# A minibinder against an FMN-binding protein from Nitrospina

Target, the FMN-binding protein or possibly one domain of it: MLKKYFLAALLVLFSTGTSMNPAWGHVTPNVRLHTIREVVRQLLPTGKLFVKEVTLTPQQKARLQALDNWDTRTDHFKFYISRDENNRLQRVVTTMIEFTPHGFLVMAVALDANGKIQEAMLTDIQSEPLTWVDPVLKSAFIQEFQGKDSSMSLTLEPKWIKSFTGISQSFALSIANSVKKSAQLFDVVFK

Starting binder, 63 residues: MSLSRREITPDSTFEEVLEYFRERDPEIYEDLKERLEESENGEKPFDFYIDLILRGGRYRRRR

The two are predicted to dock like this:
């Protein structure tokens, strides 16, 4: 219980940071690890590709607000979608900004038509945190989310937490929460 | 380079892109408006979306 509130409190504390900086090229430099075309090529390798914008209904927003790991300040989301040749949903990619004590990061998470996590990519970070995120990126912990959905505990095993120190550990926890939020958002929007 | 003039970015919504063209290029504005109304399931072809985001400023500067 307290671990949930700690993670939620961490996200809430930093969600007010640079989230309202919509124009690229302002004074807050970003390290782009992958362009959106690279992300889509990697996470949606087949099918017909689409973009979907969703403004949450009051009911959808209330479902997310009931969760202790959401900041609930945004209700507008953009999804990248693939559909097969019979126009059936194949994959959905979420993109989500996660704020940490040491800067923000952006995760792209691919889910199948049933909301099962398939793959996740870190796409953007603030320049200073890269050296602390690198150990997390080179590890295989993100792969342990594969096949899981929002009905499961999406927490890191202690071995992964222990393998990261200080700021790297903070980033790993934030990445895990971003993956969890993506699965929860899928349930609210697509189920 | 300053983007205080509301340049189109990857974070722009479809409505923000539409408003960007209203005064800058009425021909693109009408085409975009029509295409946005035609979408199925609220979904737009990815290539259409990316072309619009990536060339929004170039369309504006063409005049």

The site on the target combined the helical residues I36, R37 and V40 with strand residues: L49 through E53, H76, K78, Y80, I81 and R83. All structures and outcomes here were computed rather than measured, and remain plausible but untested predictions. Each candidate was built on, and compared with, the reference, meaning the best design up to that point.

## The strand edge and the hydrophobic patch

The first candidate, carrying F14→L, G42→S and L54→E, was predicted to bind less tightly than the starting binder. Binder F14 had rested against target V51 and E53, while G42 grazed V51 through E53 and L54 grazed R37. The candidate had no reliable placement, so new contacts could not be read. A smaller side chain at 14 or crowding at 42 might have contributed.

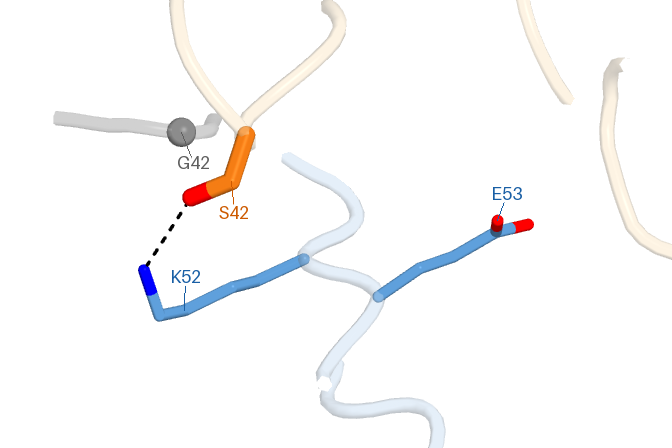
G42→S near target K52 and E53, with the old side chain gray, the new one orange and target residues blue. In every panel, a dashed line is a polar contact in that particular model; the text follows the consensus of the predictions, so the two can differ.

In predicted binding, E43→Q with F46→Y was a large step backward, and the complex became uncertain. Binder E43 had lain against target F50, K52 and I81 and formed a salt bridge with R83. F46 had nestled among target V40, L49, F50, V51 and Y80. Glutamine lacks the charge for that bridge, and tyrosine would bring a hydroxyl into a largely nonpolar patch; either could explain the loss.

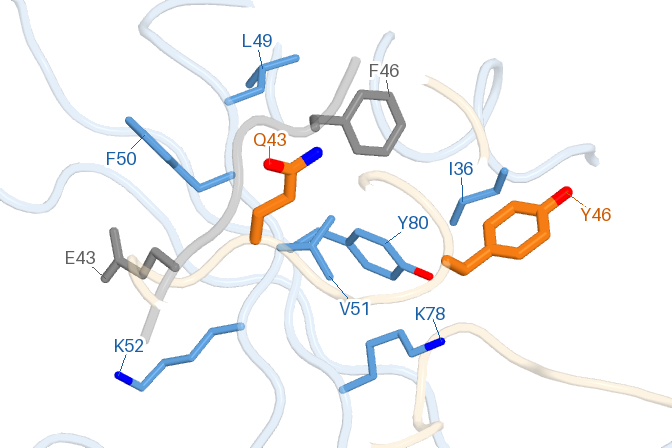
F46→Y and E43→Q, laid onto the reference pose, near target L49 through K52 and Y80.

With N41→K and F48→Y, predicted binding was diminished. The backbone of binder N41 had hydrogen-bonded to target K52, whereas F48 had no lasting contact. No clear binding mode emerged. A lysine near target K52 and R83 might have been repelled, though its effect was not tested alone.

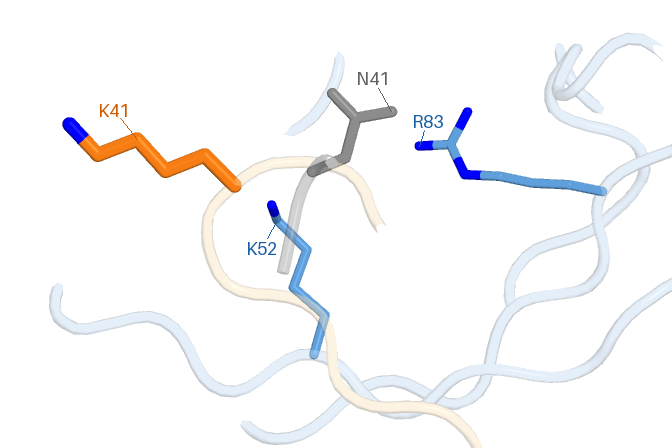
N41→K near target K52 and R83.

The combination of L3→S, T9→S and F14→L probably weakened binding in the model, which found no dependable pose. Of these binder residues, only F14 had engaged the target, through packing on V51 and E53 and a backbone hydrogen bond to E53. Both candidates with leucine here had now lost ground, suggesting that the broad aromatic ring suited this surface better.

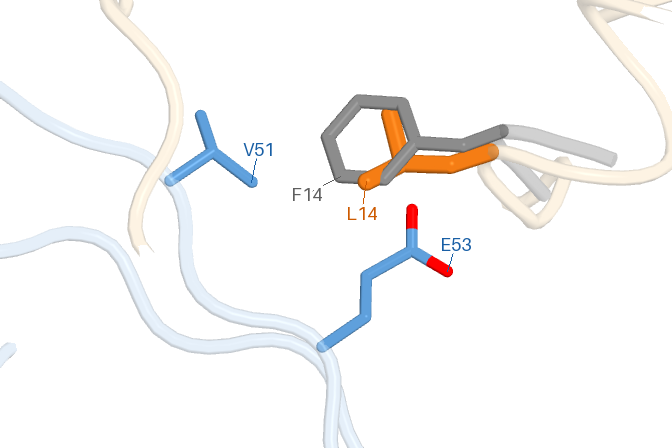
F14→L beside target V51 and E53.

For computed binding, S12→L with K44→E was a step down from the reference. Both binder residues had bonded through their backbones, S12 to target K78 and K44 to the backbone of target V51. Such bonds do not require a particular side chain, so the old contacts did not explain the result, and the new ones were unresolved.

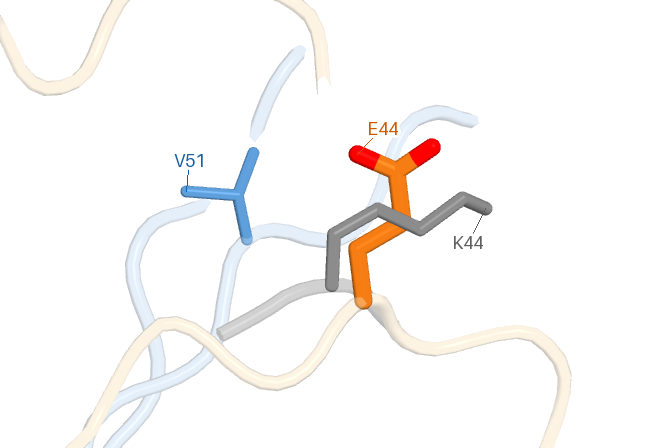
K44→E beside target V51.

E43→S, F46→A and I50→V together sharply reduced predicted binding and left the placement in doubt. Serine could not replace the salt bridge from binder E43 to target R83, and alanine would leave most of the space around F46 unfilled. Binder I50 had only brushed target I36 and R37. Positions 43 and 46 were the likelier causes, but had again changed together.

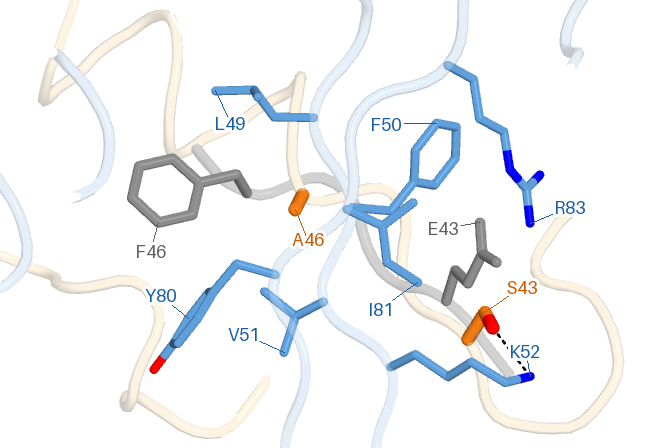
F46→A and E43→S near target L49 through K52, Y80, I81 and R83.

## Aromatic residues away from the contact surface

Y20→F with F48→Y was predicted to tighten binding, and this candidate became the reference. Neither binder position held a steady target contact before or after, yet the pose shifted. Binder P10 gained a backbone hydrogen bond to target Y80, E43 added a salt bridge with K52, and I50 settled against R37, while Y49 stopped packing on K78.

Removing one hydroxyl and adding another may have adjusted the binder's own packing. F48→Y had earlier accompanied a loss alongside N41→K, so it was no guarantee of improvement. Both new changes were carried forward.

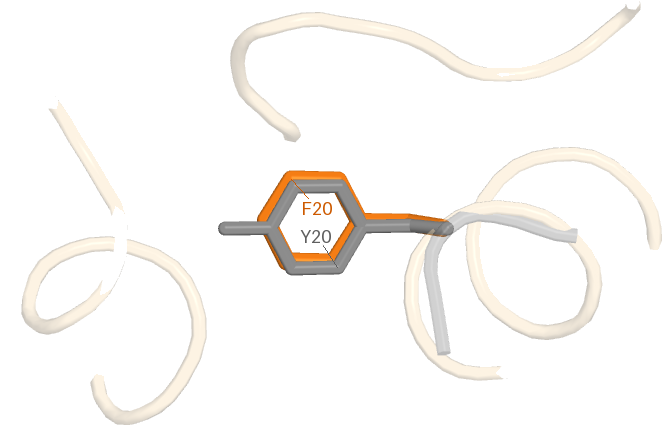
Y20→F, with the old binder laid onto the new pose and no target residue close enough to draw.

## The loop beside target K78

In modelled binding, D11→E with T13→Y fell far behind the new reference. Binder D11 had lightly touched target K78, and T13 had skimmed E53, H76 and K78. The candidate could not be positioned with confidence. Since glutamate kept the negative charge, the added length at 11 or bulk at 13 may have unsettled the loop.

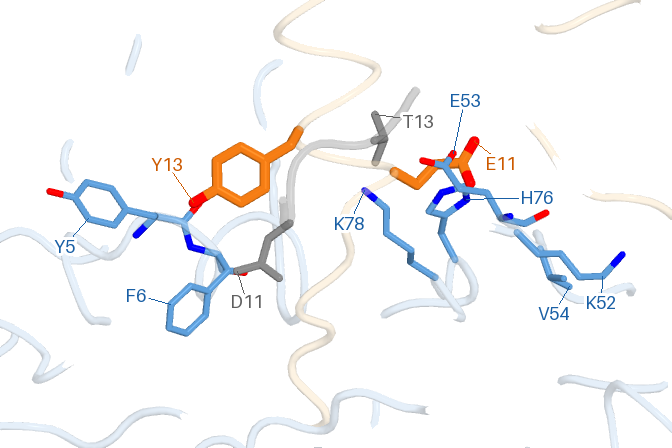
D11→E and T13→Y, laid onto the reference pose, near target E53, H76 and K78.

With D11→T and K44→R, expected binding was greatly diminished and no trustworthy complex emerged. Arginine retained the charge at binder position 44 and could in principle still pair with the backbone of target V51. Threonine removed a negative charge near target K78, but D11 may also have shaped the loop, as aspartate often does in turns.

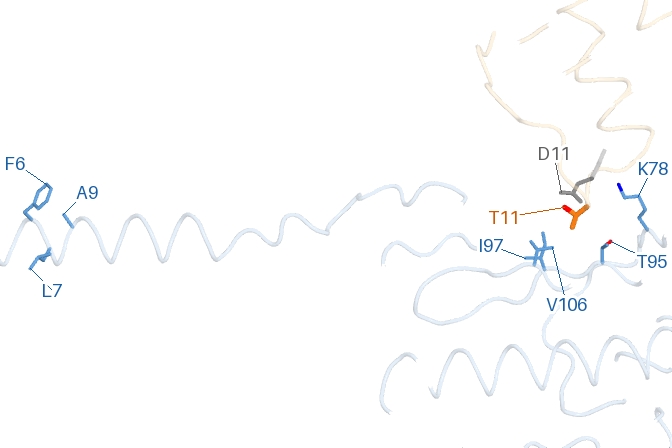
D11→T near target K78, with F6, L7 and A9 among the surrounding target residues.

S12→Y with R63→Q probably left the binder holding far less tightly, according to the model, and its position became unclear. Binder R63 had no persistent contact, whereas the S12 backbone bonded to target K78. As with the earlier leucine, a larger side chain at 12 might have distorted the loop that presented this bond.

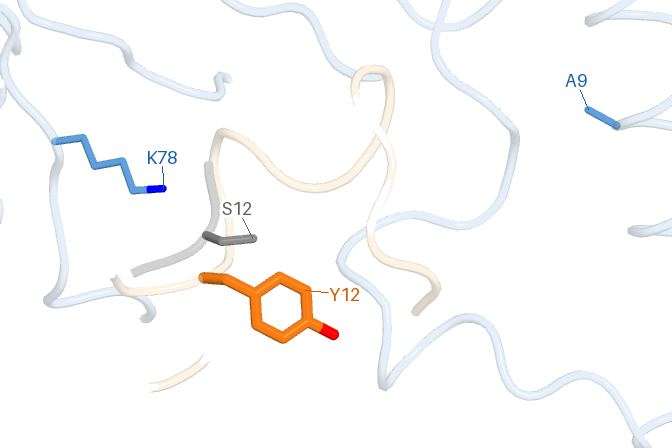
S12→Y near target A9 and K78.

As a prediction of binding, T9→L with D11→Q was a setback. Binder position 9 still had no steady contact, and Q11 grazed target K78 as D11 had. The pose moved, however: binder P10 lost its backbone hydrogen bond to K78, and I50 lost its packing on target R37. Changes at the margin had apparently disturbed contacts made by other residues.

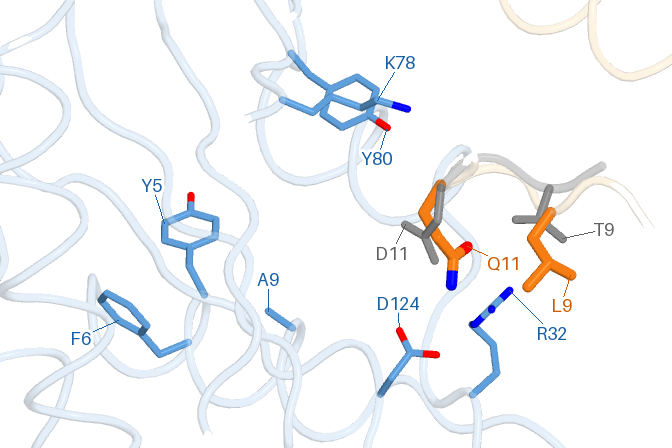
D11→Q and T9→L near target R32, K78 and Y80.

Under R5→F and T9→F, computed binding dropped steeply, with no well-defined pose. Neither original binder residue had been in steady contact with the target, so the contacts offered no explanation. Two large hydrophobic rings may have altered how the N-terminal loop lay.

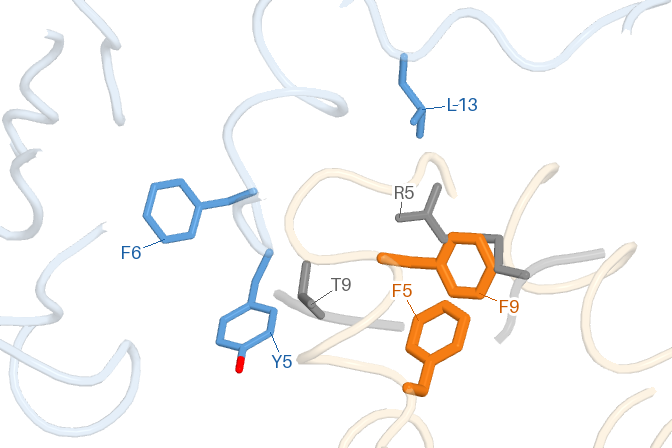
T9→F and R5→F, laid onto the reference pose, near target Y5, F6 and L13.

## The binder strand and its surroundings

L3→N, E43→M and R63→S were predicted to loosen binding greatly, and the docking arrangement was uncertain. Only binder E43 had engaged the target, now bridging to both K52 and R83. Methionine could plausibly cover target F50 and I81 but could form neither salt bridge. Every candidate that neutralized position 43 had suffered a large loss, which pointed to its charge.

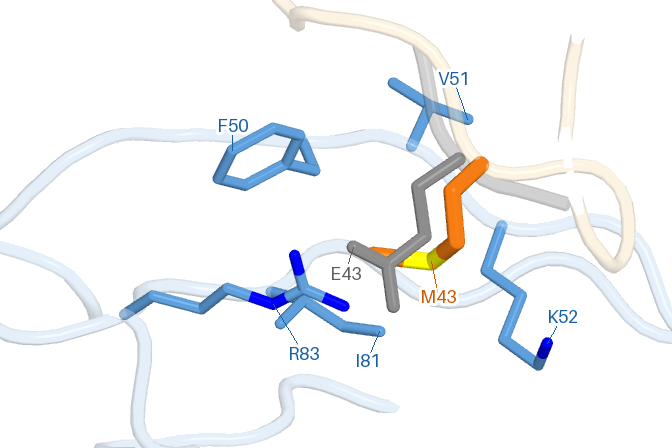
E43→M near target F50, K52, I81 and R83.

In terms of predicted binding, P10→W with E16→A was a step backward. Binder P10 had packed against target I36, with backbone hydrogen bonds to K78 and Y80; E16 had no regular contact. The new interface could not be established. Tryptophan would add bulk and remove proline's constraint on the backbone, perhaps misaligning those bonds.

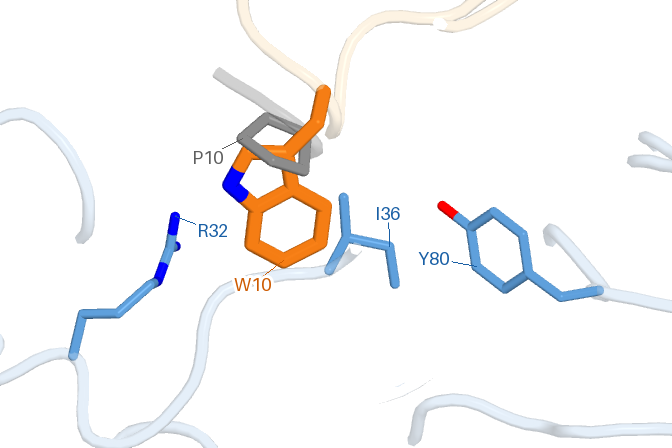
P10→W near target R32, I36 and Y80.

With R5→K, K44→L and L52→A, predicted binding was greatly enhanced, and this candidate became the reference. Binder L44 kept the backbone pairing with target V51, while positions 5 and 52 remained without steady contacts. Binder I50 even lost its packing on target R37, so the contacts did not account for the gain. Leucine may have supported the short strand better than lysine, glutamate or arginine, but no single change could be credited.

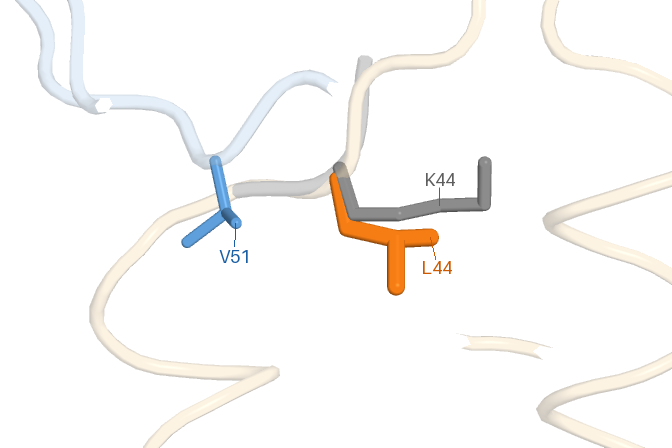
K44→L beside target V51.

## The complete interface

That last candidate was the best overall, with a confidently modelled interface and far better predicted binding than the start. It carried R5→K, Y20→F, K44→L, F48→Y and L52→A.

Final binder: MSLSKREITPDSTFEEVLEFFRERDPEIYEDLKERLEESENGELPFDYYIDAILRGGRYRRRR

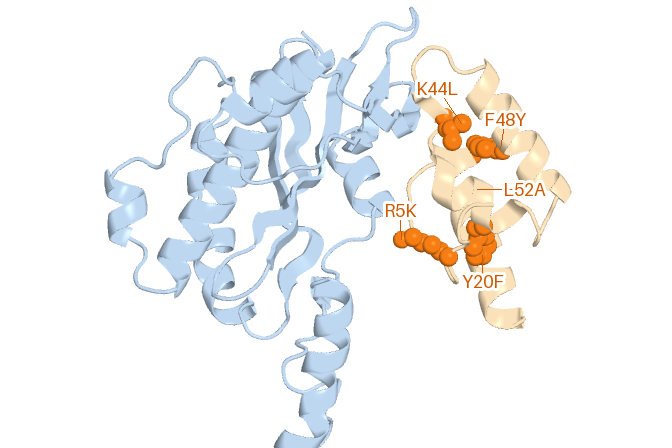
The final complex, with the target pale blue, the binder pale orange and side chains that differ from the start as orange spheres.

The predictions favored a binder that paired with the target's strand edge, through backbone hydrogen bonds from G42 to target E53, L44 to V51 and F46 to L49, with the N41 backbone also bonding to K52. Position 43 appeared to need an acidic side chain that could lie across target F50 and I81 and reach K52 and R83.

Aromatic side chains supplied much of the packing. Phenylalanine was favored at 46, against target R37, V40, L49 through V51 and Y80, and at 14, against V51 and E53. Binder Y49 also rested on target V51 and hydrogen-bonded to K78. In the loop, the predictions favored compact residues: P10 against target I36, the P10 and S12 backbones bonded to K78, and aspartate at 11.

Since changes always came in groups, these preferences were inferences. The predictions argued against neutralizing E43, shrinking F14, shrinking or hydroxylating F46, and adding bulk to the loop from 9 to 13. The gains came with the contacting side chains preserved and with changes at positions that met the target only through the backbone, or had no steady contact with it.